# Mutating a helical minibinder against a Bacteroidota peptidase-like protein

The target was a dipeptidylaminopeptidase/acylaminoacyl-peptidase-like protein from Bacteroidota: MQQSPLFCLFFLSFWAVASAQRPDYLKKDSIQSSLDGNTQVFYFDKSRASTPQPLVVELHSWSNSADSQKGMIAPQVHAKNWNFIFPNFRGVNNQPKACCSDFVLSDIDEAIDWALKNMQVDRKQIYIVGYSGGGYATLAAYMRSRHQIRAFSAWASISDLEAWYAESVERKNKYAAEIVKCIGANEVFDAQKAKARSPLFWDYPVHKRKNSLLQMYVGVHDGYTGSVPISQSINFYNKLLKDSKEKDTTRYVSAADAEILLKTRSFPAQKAPETLGNRAILYQKTSKNISLTVFEGSHDILYDQVLSRISAGHKK

The starting binder had 64 residues: SLTKEQQLERLTRVYKAGAQQFKDKLKELAEAYGEKDAKNLLDELEEIQNDMEQVIEDMKEVLA

Structure prediction before any mutation:
């Protein structure tokens, strides 16, 4: 056999992939950061409607920038004729101005400012979506964005860089070293610097967020066959309930439930199990405006479920 | 303790989830926006492949 058919397919796919282009409807612009003057690019799609429309903000993942990742939800937003923005916020998380620093938070807020000034946005319908490192940024925006956001859709999110550092060391992946760089530590992990960059330990602005939805999603196998253990979202969900003084203990993820999810990667079947698209929902908790959904999956986002879930979540 | 059958059922679910993730990421690679995007996606594919390989090793351990 002179060559494998599988080997040839990989080469052809890679060539085609390297030449792909963004859709024509995505335009590019930039803003100068008010904090340090750095240029932050973004991609956007203005609604063609004559009336104000929703705005969807998509946040790039940990190893990416707005230039190195496509806005994965952009085609769905375009099909709805809504407004879309995909901002850079200091790019790859391997330097101190990244990792949900004040610069990152300012960049996200200033991209929304630009959208509000330059698009016809229904200010009551601003949505933020993020996956993985974009989920980490989504939780950070939930805690500290100065904008009123109708819903945050956070998928496979990080909330605690100290825990994630330890998890990444155990799995021997690249994120351990990248965390050290982006928290501004000099080659040696620093727990206090990691804690400062971790939404889990930030003050929850309960009153500002009472009319916002936070929808957190995790695949049950993440942390075994994925880079982000589901405890990152479980712990953040429980923290928000504690900070909002939720008295109904059945609304929390109990230690017993968390142990079942983490140790068995399953949960005892419900009478009529619900689905998230074609994936089983294994476990779900909700307290007022905050939800956690554990589905049959790994380090995944279900892009086809995002817009329907943020729309259906109104008034519930 | 779990039977060998129960352990293998759990590992099969994990492997199927990894395989689906690999398939989805491969589709993203076909639609990547350039060399940097493609390189990051290849790194992710390699991570998924390494995780799936570990699941196979865990299955072998159950049967040993």
């Amino acid at each position: 056999m002179q060559q494998s058919p599988l080997f040839c397919l990989f080469f052809l796919s890679f060539w085609a992939v390297a030449s792909a282009q963004r859709p024509d409807y995505l335009k590019k612009d930039s803003i100068q950061s008010s904090l340090d003057g750095n240029t932050q690019v973004f991609y956007f799609d203005k609604s063609r409607a004559s009336t104000p429309q929703p705005l969807v903000v998509e946040l790039h993942s940990w190893s990416n920038s707005a230039d190195s990742q496509k806005g994965m939800i952009a085609p769905q937003v375009h099909a709805k004729n809504w407004n879309f923005i995909f901002p850079n916020f200091r790019g790859v998380n391997n330097q101190p101005k990244a990792c949900c620093s004040d610069f990152v938070l300012s960049d996200i807020d200033e991209a929304i400012d630009w959208a509000l000034k330059n698009m016809q946005v229904d200010r009551k319908q601003i949505y933020i979506v993020g996956y993985s490192g974009g989920g980490y940024a989504t939780l950070a925006a939930y805690m500290r964005s100065r904008h009123q956001i109708r819903a945050f859709s956070a998928w496979a999110s990080i909330s605690d860089l100290e825990a994630w550092y330890a998890e990444s060391v155990e799995r021997k992946n690249k994120y351990a070293a990248e965390i050290v760089k982006c928290i501004g530590a000099n080659e040696v992990f620093d727990a206090q610097k990691a804690k400062a960059r971790s939404p889990l330990f930030w003050d929850y602005p309960v009153h500002k967020r009472k009319n916002s939805l936070l929808q957190m999603y995790v695949g049950v196998h993440d942390g075994y066959t994925g880079s982000v253990p589901i405890s990152q979202s479980i712990n953040f969900y429980n923290k928000l309930l504690k900070d909002s003084k939720e008295k109904d203990t059945t609304r929390y993820v109990s230690a017993a439930d968390a142990e079942i999810l983490l140790k068995t990667r399953s949960f005892p079947a419900q009478k009529a199990p619900e689905t998230l698209g074609n994936r089983a929902i294994l476990y779900q908790k909700t307290s007022k405006n905050i939800s956690l959904t554990v589905f049959e999956g790994s380090h995944d986002i279900l892009y086809d479920q995002v817009l329907s879930r943020i729309s259906a979540g109104h008034k519930k | 303790s779990l039977t060998k059958e129960q352990q293998l059922e759990r590992l099969t679910r994990v492997y199927k989830a990894g395989a689906q993730q690999f398939k989805d990421k491969l589709k993203e690679l076909a639609e990547a926006y350039g060399e940097k995007d493609a390189k990051n996606l290849l790194d992710e594919l390699e991570e998924i492949q390494n995780d799936m390989e570990q699941v196979i090793e865990d299955m072998k351990e159950v049967l040993a």

The site consisted mostly of target loops. Helix 1 of the binder lay against target H221, Y224 and T225 and continued past the target segment from E296 to D300. The binder's connecting loop met target Q21, R22 and K70, and helix 2 ran from target S68 and N64 back to Y224.

Nothing was measured in a laboratory: the structures were predicted, and each effect was judged from the computed interface. Each step made one mutation in the best design so far, called the reference.

## The end of helix 1 and the connecting loop

Step 1 tested L26W, and the variant was predicted to bind about as well as the reference. Binder L26, in helix 1, had only grazed target F10, and the larger tryptophan found no lasting partner. Elsewhere, binder D51 lost its hydrogen bond to the backbone of target G226. The added hydrophobic surface apparently had nothing to settle against, and L26 stayed.

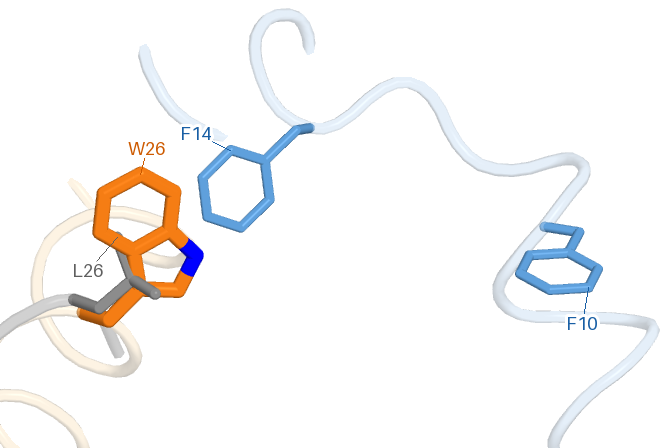
L26W near target F10 and F14, with the old side chain in gray, the new one in orange and target residues in blue. The close-ups each come from a single predicted structure, whose polar contacts are dashed; the description keeps to bonds found in a majority of the models.

Step 2 was Y33I, which, put simply, made the modelled binder stick more tightly. The tyrosine in the binder's loop had rested against target Q21, R22 and K70, whereas isoleucine touched R22 and K70. Arginine and lysine have long hydrocarbon stems, which a compact aliphatic group may have fitted better than a phenol ring, although the contacts alone did not explain the gain. Y33I was carried forward in the new reference.

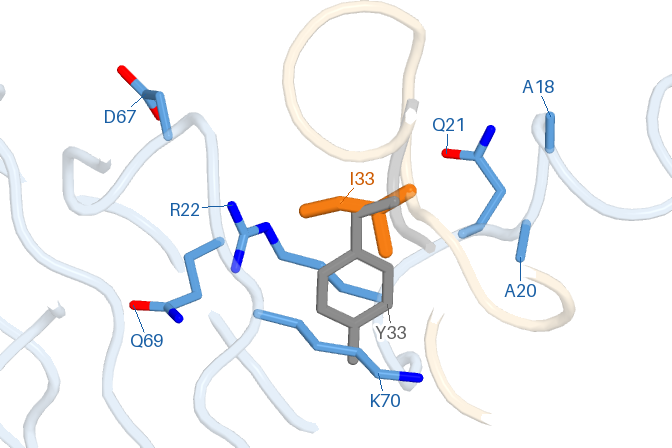
Y33I among target residues including Q21, R22, Q69 and K70.

## The middle of helix 1, opposite target H221

In step 3, the predicted effect of V14H was that binding became neither stronger nor weaker. Binder V14 had sat against target H221, Y224 and T225. Histidine kept those contacts, reached target R265 and formed a hydrogen bond to H221. On helix 2, binder V55 gained contact with target Y224, while binder K36 left target S68. The cost of accommodating a larger polar ring may have offset the new interactions, and the mutation was not kept.

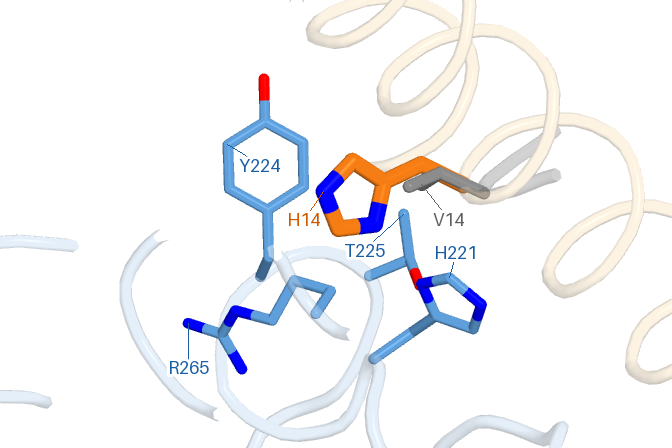
V14H with target H221, Y224, T225 and R265.

Swapping in V14S at step 4 was predicted to give a stronger binder. Serine gave up valine's contact with target T225, stayed against H221 and Y224, and formed hydrogen bonds to H221 and R265. Binder V55 again met target Y224. Histidine had also produced the V55 contact and the H221 bond without benefit, so serine's advantage probably lay in offering a polar group within a small volume. V14S joined Y33I in the reference.

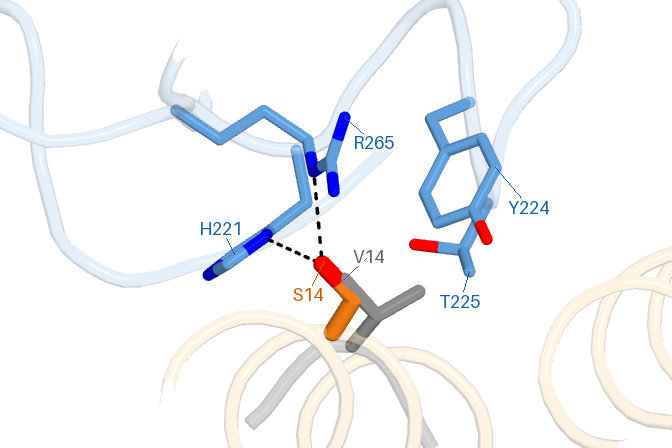
V14S with target H221, Y224, T225 and R265.

When introduced in step 5, A17S had no appreciable effect on computed binding. Binder A17, one turn along the helix, had leaned on target H221. Serine did likewise and added hydrogen bonds to the backbone and side chain of target S298. Meanwhile, binder Q21 moved its hydrogen bond from the backbone of target H299 to that of T225. A hydroxyl must give up water to bond across an interface, and here the exchange may have been about even. A17 was retained.

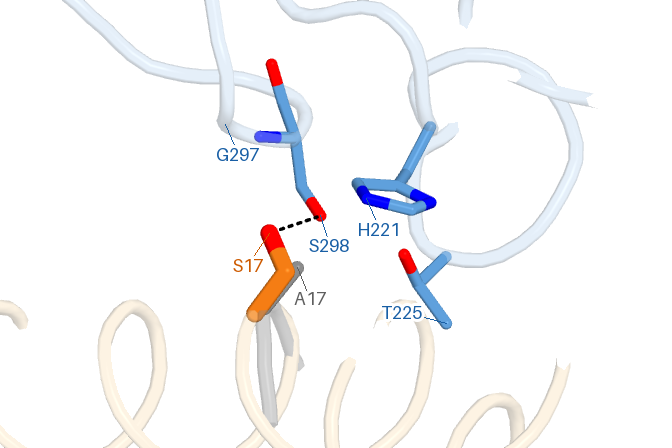
A17S beside target H221, T225, G297 and S298.

Step 6 modified the binder through S14Y, and its predicted affinity fell sharply. Tyrosine still touched target H221 and Y224 but lacked serine's hydrogen bonds to H221 and R265. A new contact between binder I33 and target Q21 did not compensate. Since valine and histidine had performed alike and serine better, tyrosine was probably too long to place its hydroxyl usefully and too bulky to sit comfortably. S14 remained.

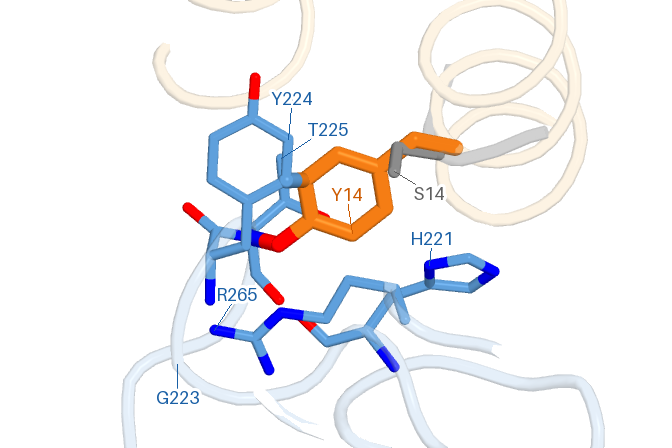
S14Y with target H221, G223, Y224, T225 and R265.

## Helix 1 beside target H299 and D300

The Q21N variant of step 7 was expected to bind about as avidly as the reference. Binder Q21 had lain against target H299 and formed a hydrogen bond to its backbone. Asparagine, shorter by one methylene, preserved the bond but rested on target D300 instead. Binder A17 also gained contact with target G297 and bonded through its own backbone to target S298. Either amide seemed able to reach its partner, and the reference was unchanged.

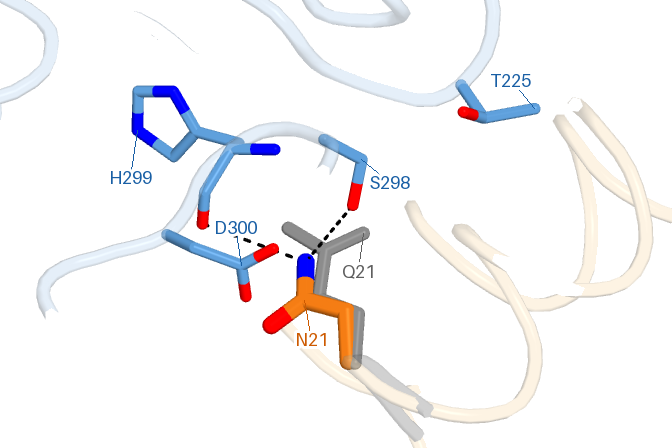
Q21N near target T225, S298, H299 and D300.

Step 8, K25E, made the binder stick far less tightly in the prediction. Binder K25 had only brushed target Y131, but the glutamate variant could not be placed reliably on the target, so its contacts were unknown. Charge offered a plausible explanation. Binder D24 already lay close to the acidic target D300, and turning the neighbouring lysine into another acid could have added repulsion. K25 was kept, an example of how a position with little direct contact can still matter.

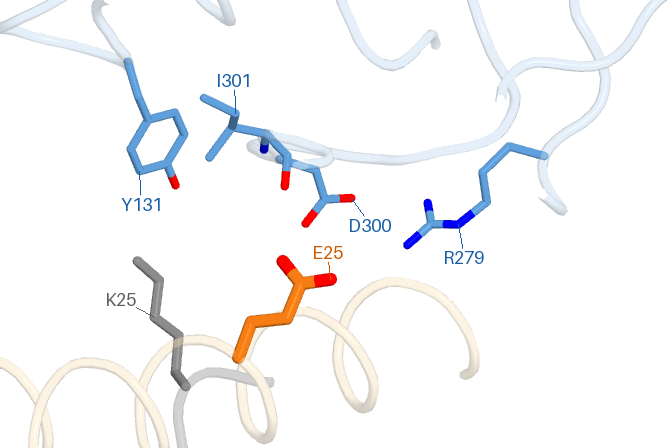
K25E laid onto the earlier design's pose, with target Y131, R279, D300 and I301.

Step 9 tried Q21H, whose expected effect was to leave binding strength where it was. Like glutamine, histidine touched target H299 and bonded to its backbone, and it also reached D300. Binder A17 gained the same contacts with target G297 and S298 as in step 7. Glutamine, asparagine and histidine can all donate a hydrogen bond, which may have made them interchangeable here. Binder Q21 stayed.

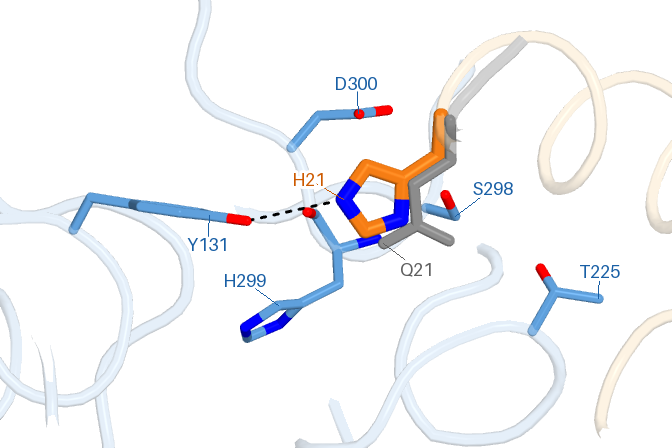
Q21H near target Y131, T225, S298, H299 and D300.

## Around target Y224 and T225

Swapping in D58A at step 10 left an equally good predicted binder. Binder D58, late in helix 2, had formed a hydrogen bond to target Y224, whereas alanine scarcely reached that residue. The bond apparently contributed little, perhaps because water could satisfy the same groups just as well. With nothing gained, D58 was retained.

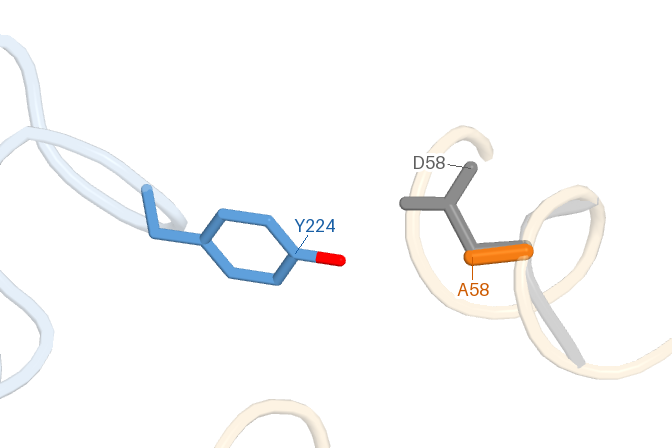
D58A beside target Y224.

Introduced in step 11, G18N made no clear difference to modelled binding. Binder G18, in helix 1, had made only glancing contact with target T225, and asparagine settled against it. Binder L2, R10 and A17 gained contacts with target T264, R265 and G297, respectively, while binder S14 lost its hydrogen bond to R265. The gains and the loss may have cancelled, or that bond may have mattered little by itself. G18 stayed.

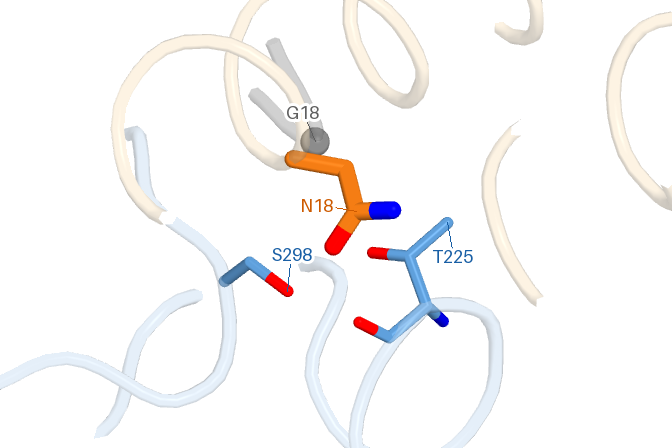
G18N with target T225 and S298.

## The flanks of the interface

In step 12 the binder received L42F, and its computed affinity held steady. Binder L42, in helix 2, had no persistent target contact, while phenylalanine reached target F14 and W15. Aromatic packing is often favorable, but this hydrophobic stretch near the target's N terminus may have been too loosely positioned to serve as an anchor. The mutation was set aside.

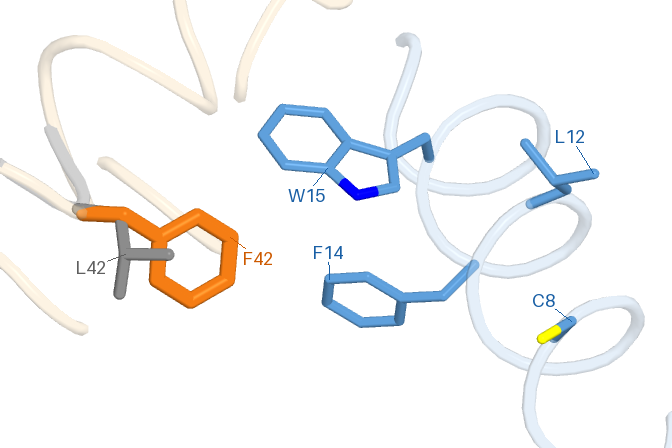
L42F near target C8, L12, F14 and W15.

Step 13 produced the L11F variant, predicted to bind about as well as the reference. Binder L11, early in helix 1, had lain against target Y224, and phenylalanine did the same without finding another partner. The tyrosine ring seemed to accept either hydrophobic neighbour, and L11 remained.

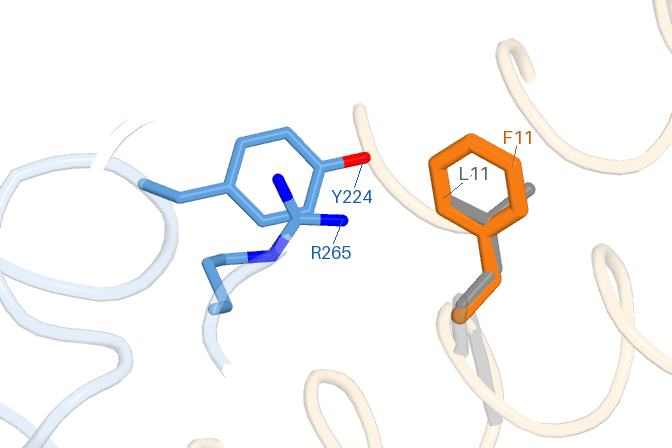
L11F with target Y224 and R265.

In step 14, L42K left the modelled binder sticking just as before. Where leucine had lacked a regular partner, lysine skimmed target L12 and S13, and elsewhere binder K25 gained a hydrogen bond to target Y131. Aliphatic, aromatic and charged residues had now performed alike at position 42, suggesting that it bore little of the interaction. L42 was kept.

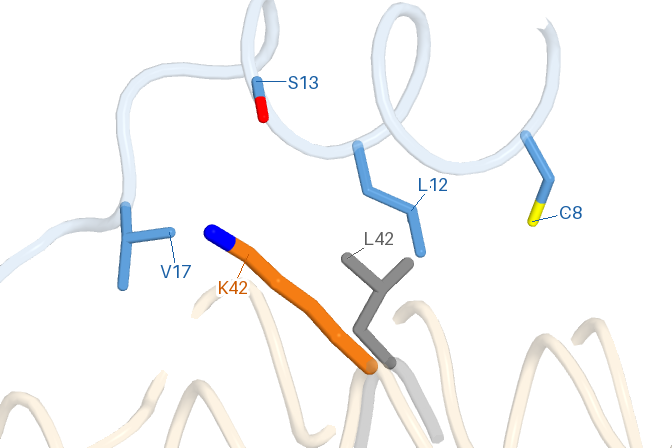
L42K near target C8, L12, S13 and V17.

The predicted effect of E28D, in step 15, was neither stronger nor weaker binding. Binder E28, late in helix 1, had rested on target M72, which the shorter aspartate hardly reached. Binder Q21 again shifted its hydrogen bond from the backbone of target H299 to that of T225. Close packing against M72 therefore seemed dispensable, at least with the negative charge preserved, and E28 stayed.

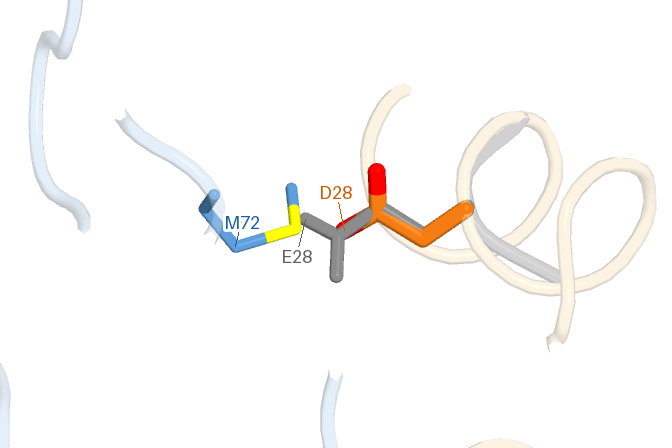
E28D beside target M72.

## The interface as a whole

The best design carried Y33I and V14S and was predicted to bind far better than the starting binder.

Its sequence was: SLTKEQQLERLTRSYKAGAQQFKDKLKELAEAIGEKDAKNLLDELEEIQNDMEQVIEDMKEVLA

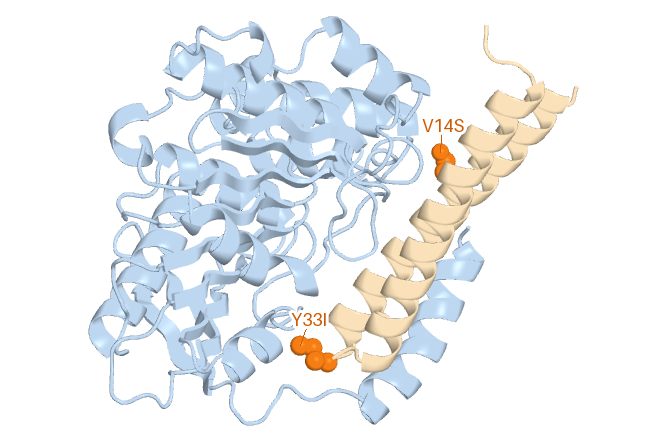
The final complex, with the target in pale blue, the binder in pale orange and the side chains introduced by Y33I and V14S as orange spheres.

Several contacts in this complex were never tested by mutation. Binder R13, E31, D43 and D51 formed salt bridges with target E296, K70, K174 and R171, respectively, and binder N40 formed hydrogen bonds to target N64 and the backbone of S63. Their individual contributions remained unknown.

Against this target, the predictions favored a small hydrogen-bonding side chain, serine, at binder position 14, facing target H221 and R265. They also favored the compact, aliphatic isoleucine at position 33, against target R22 and K70. They accepted leucine or phenylalanine at position 11 beside target Y224, and glutamine, asparagine or histidine at position 21 beside the backbone of target H299. Binder positions 17, 18, 26, 28, 42 and 58 tolerated the substitutions tried without benefiting from them. The changes to avoid, according to the predictions, were a residue as bulky as tyrosine at position 14 and an acid in place of the lysine at position 25.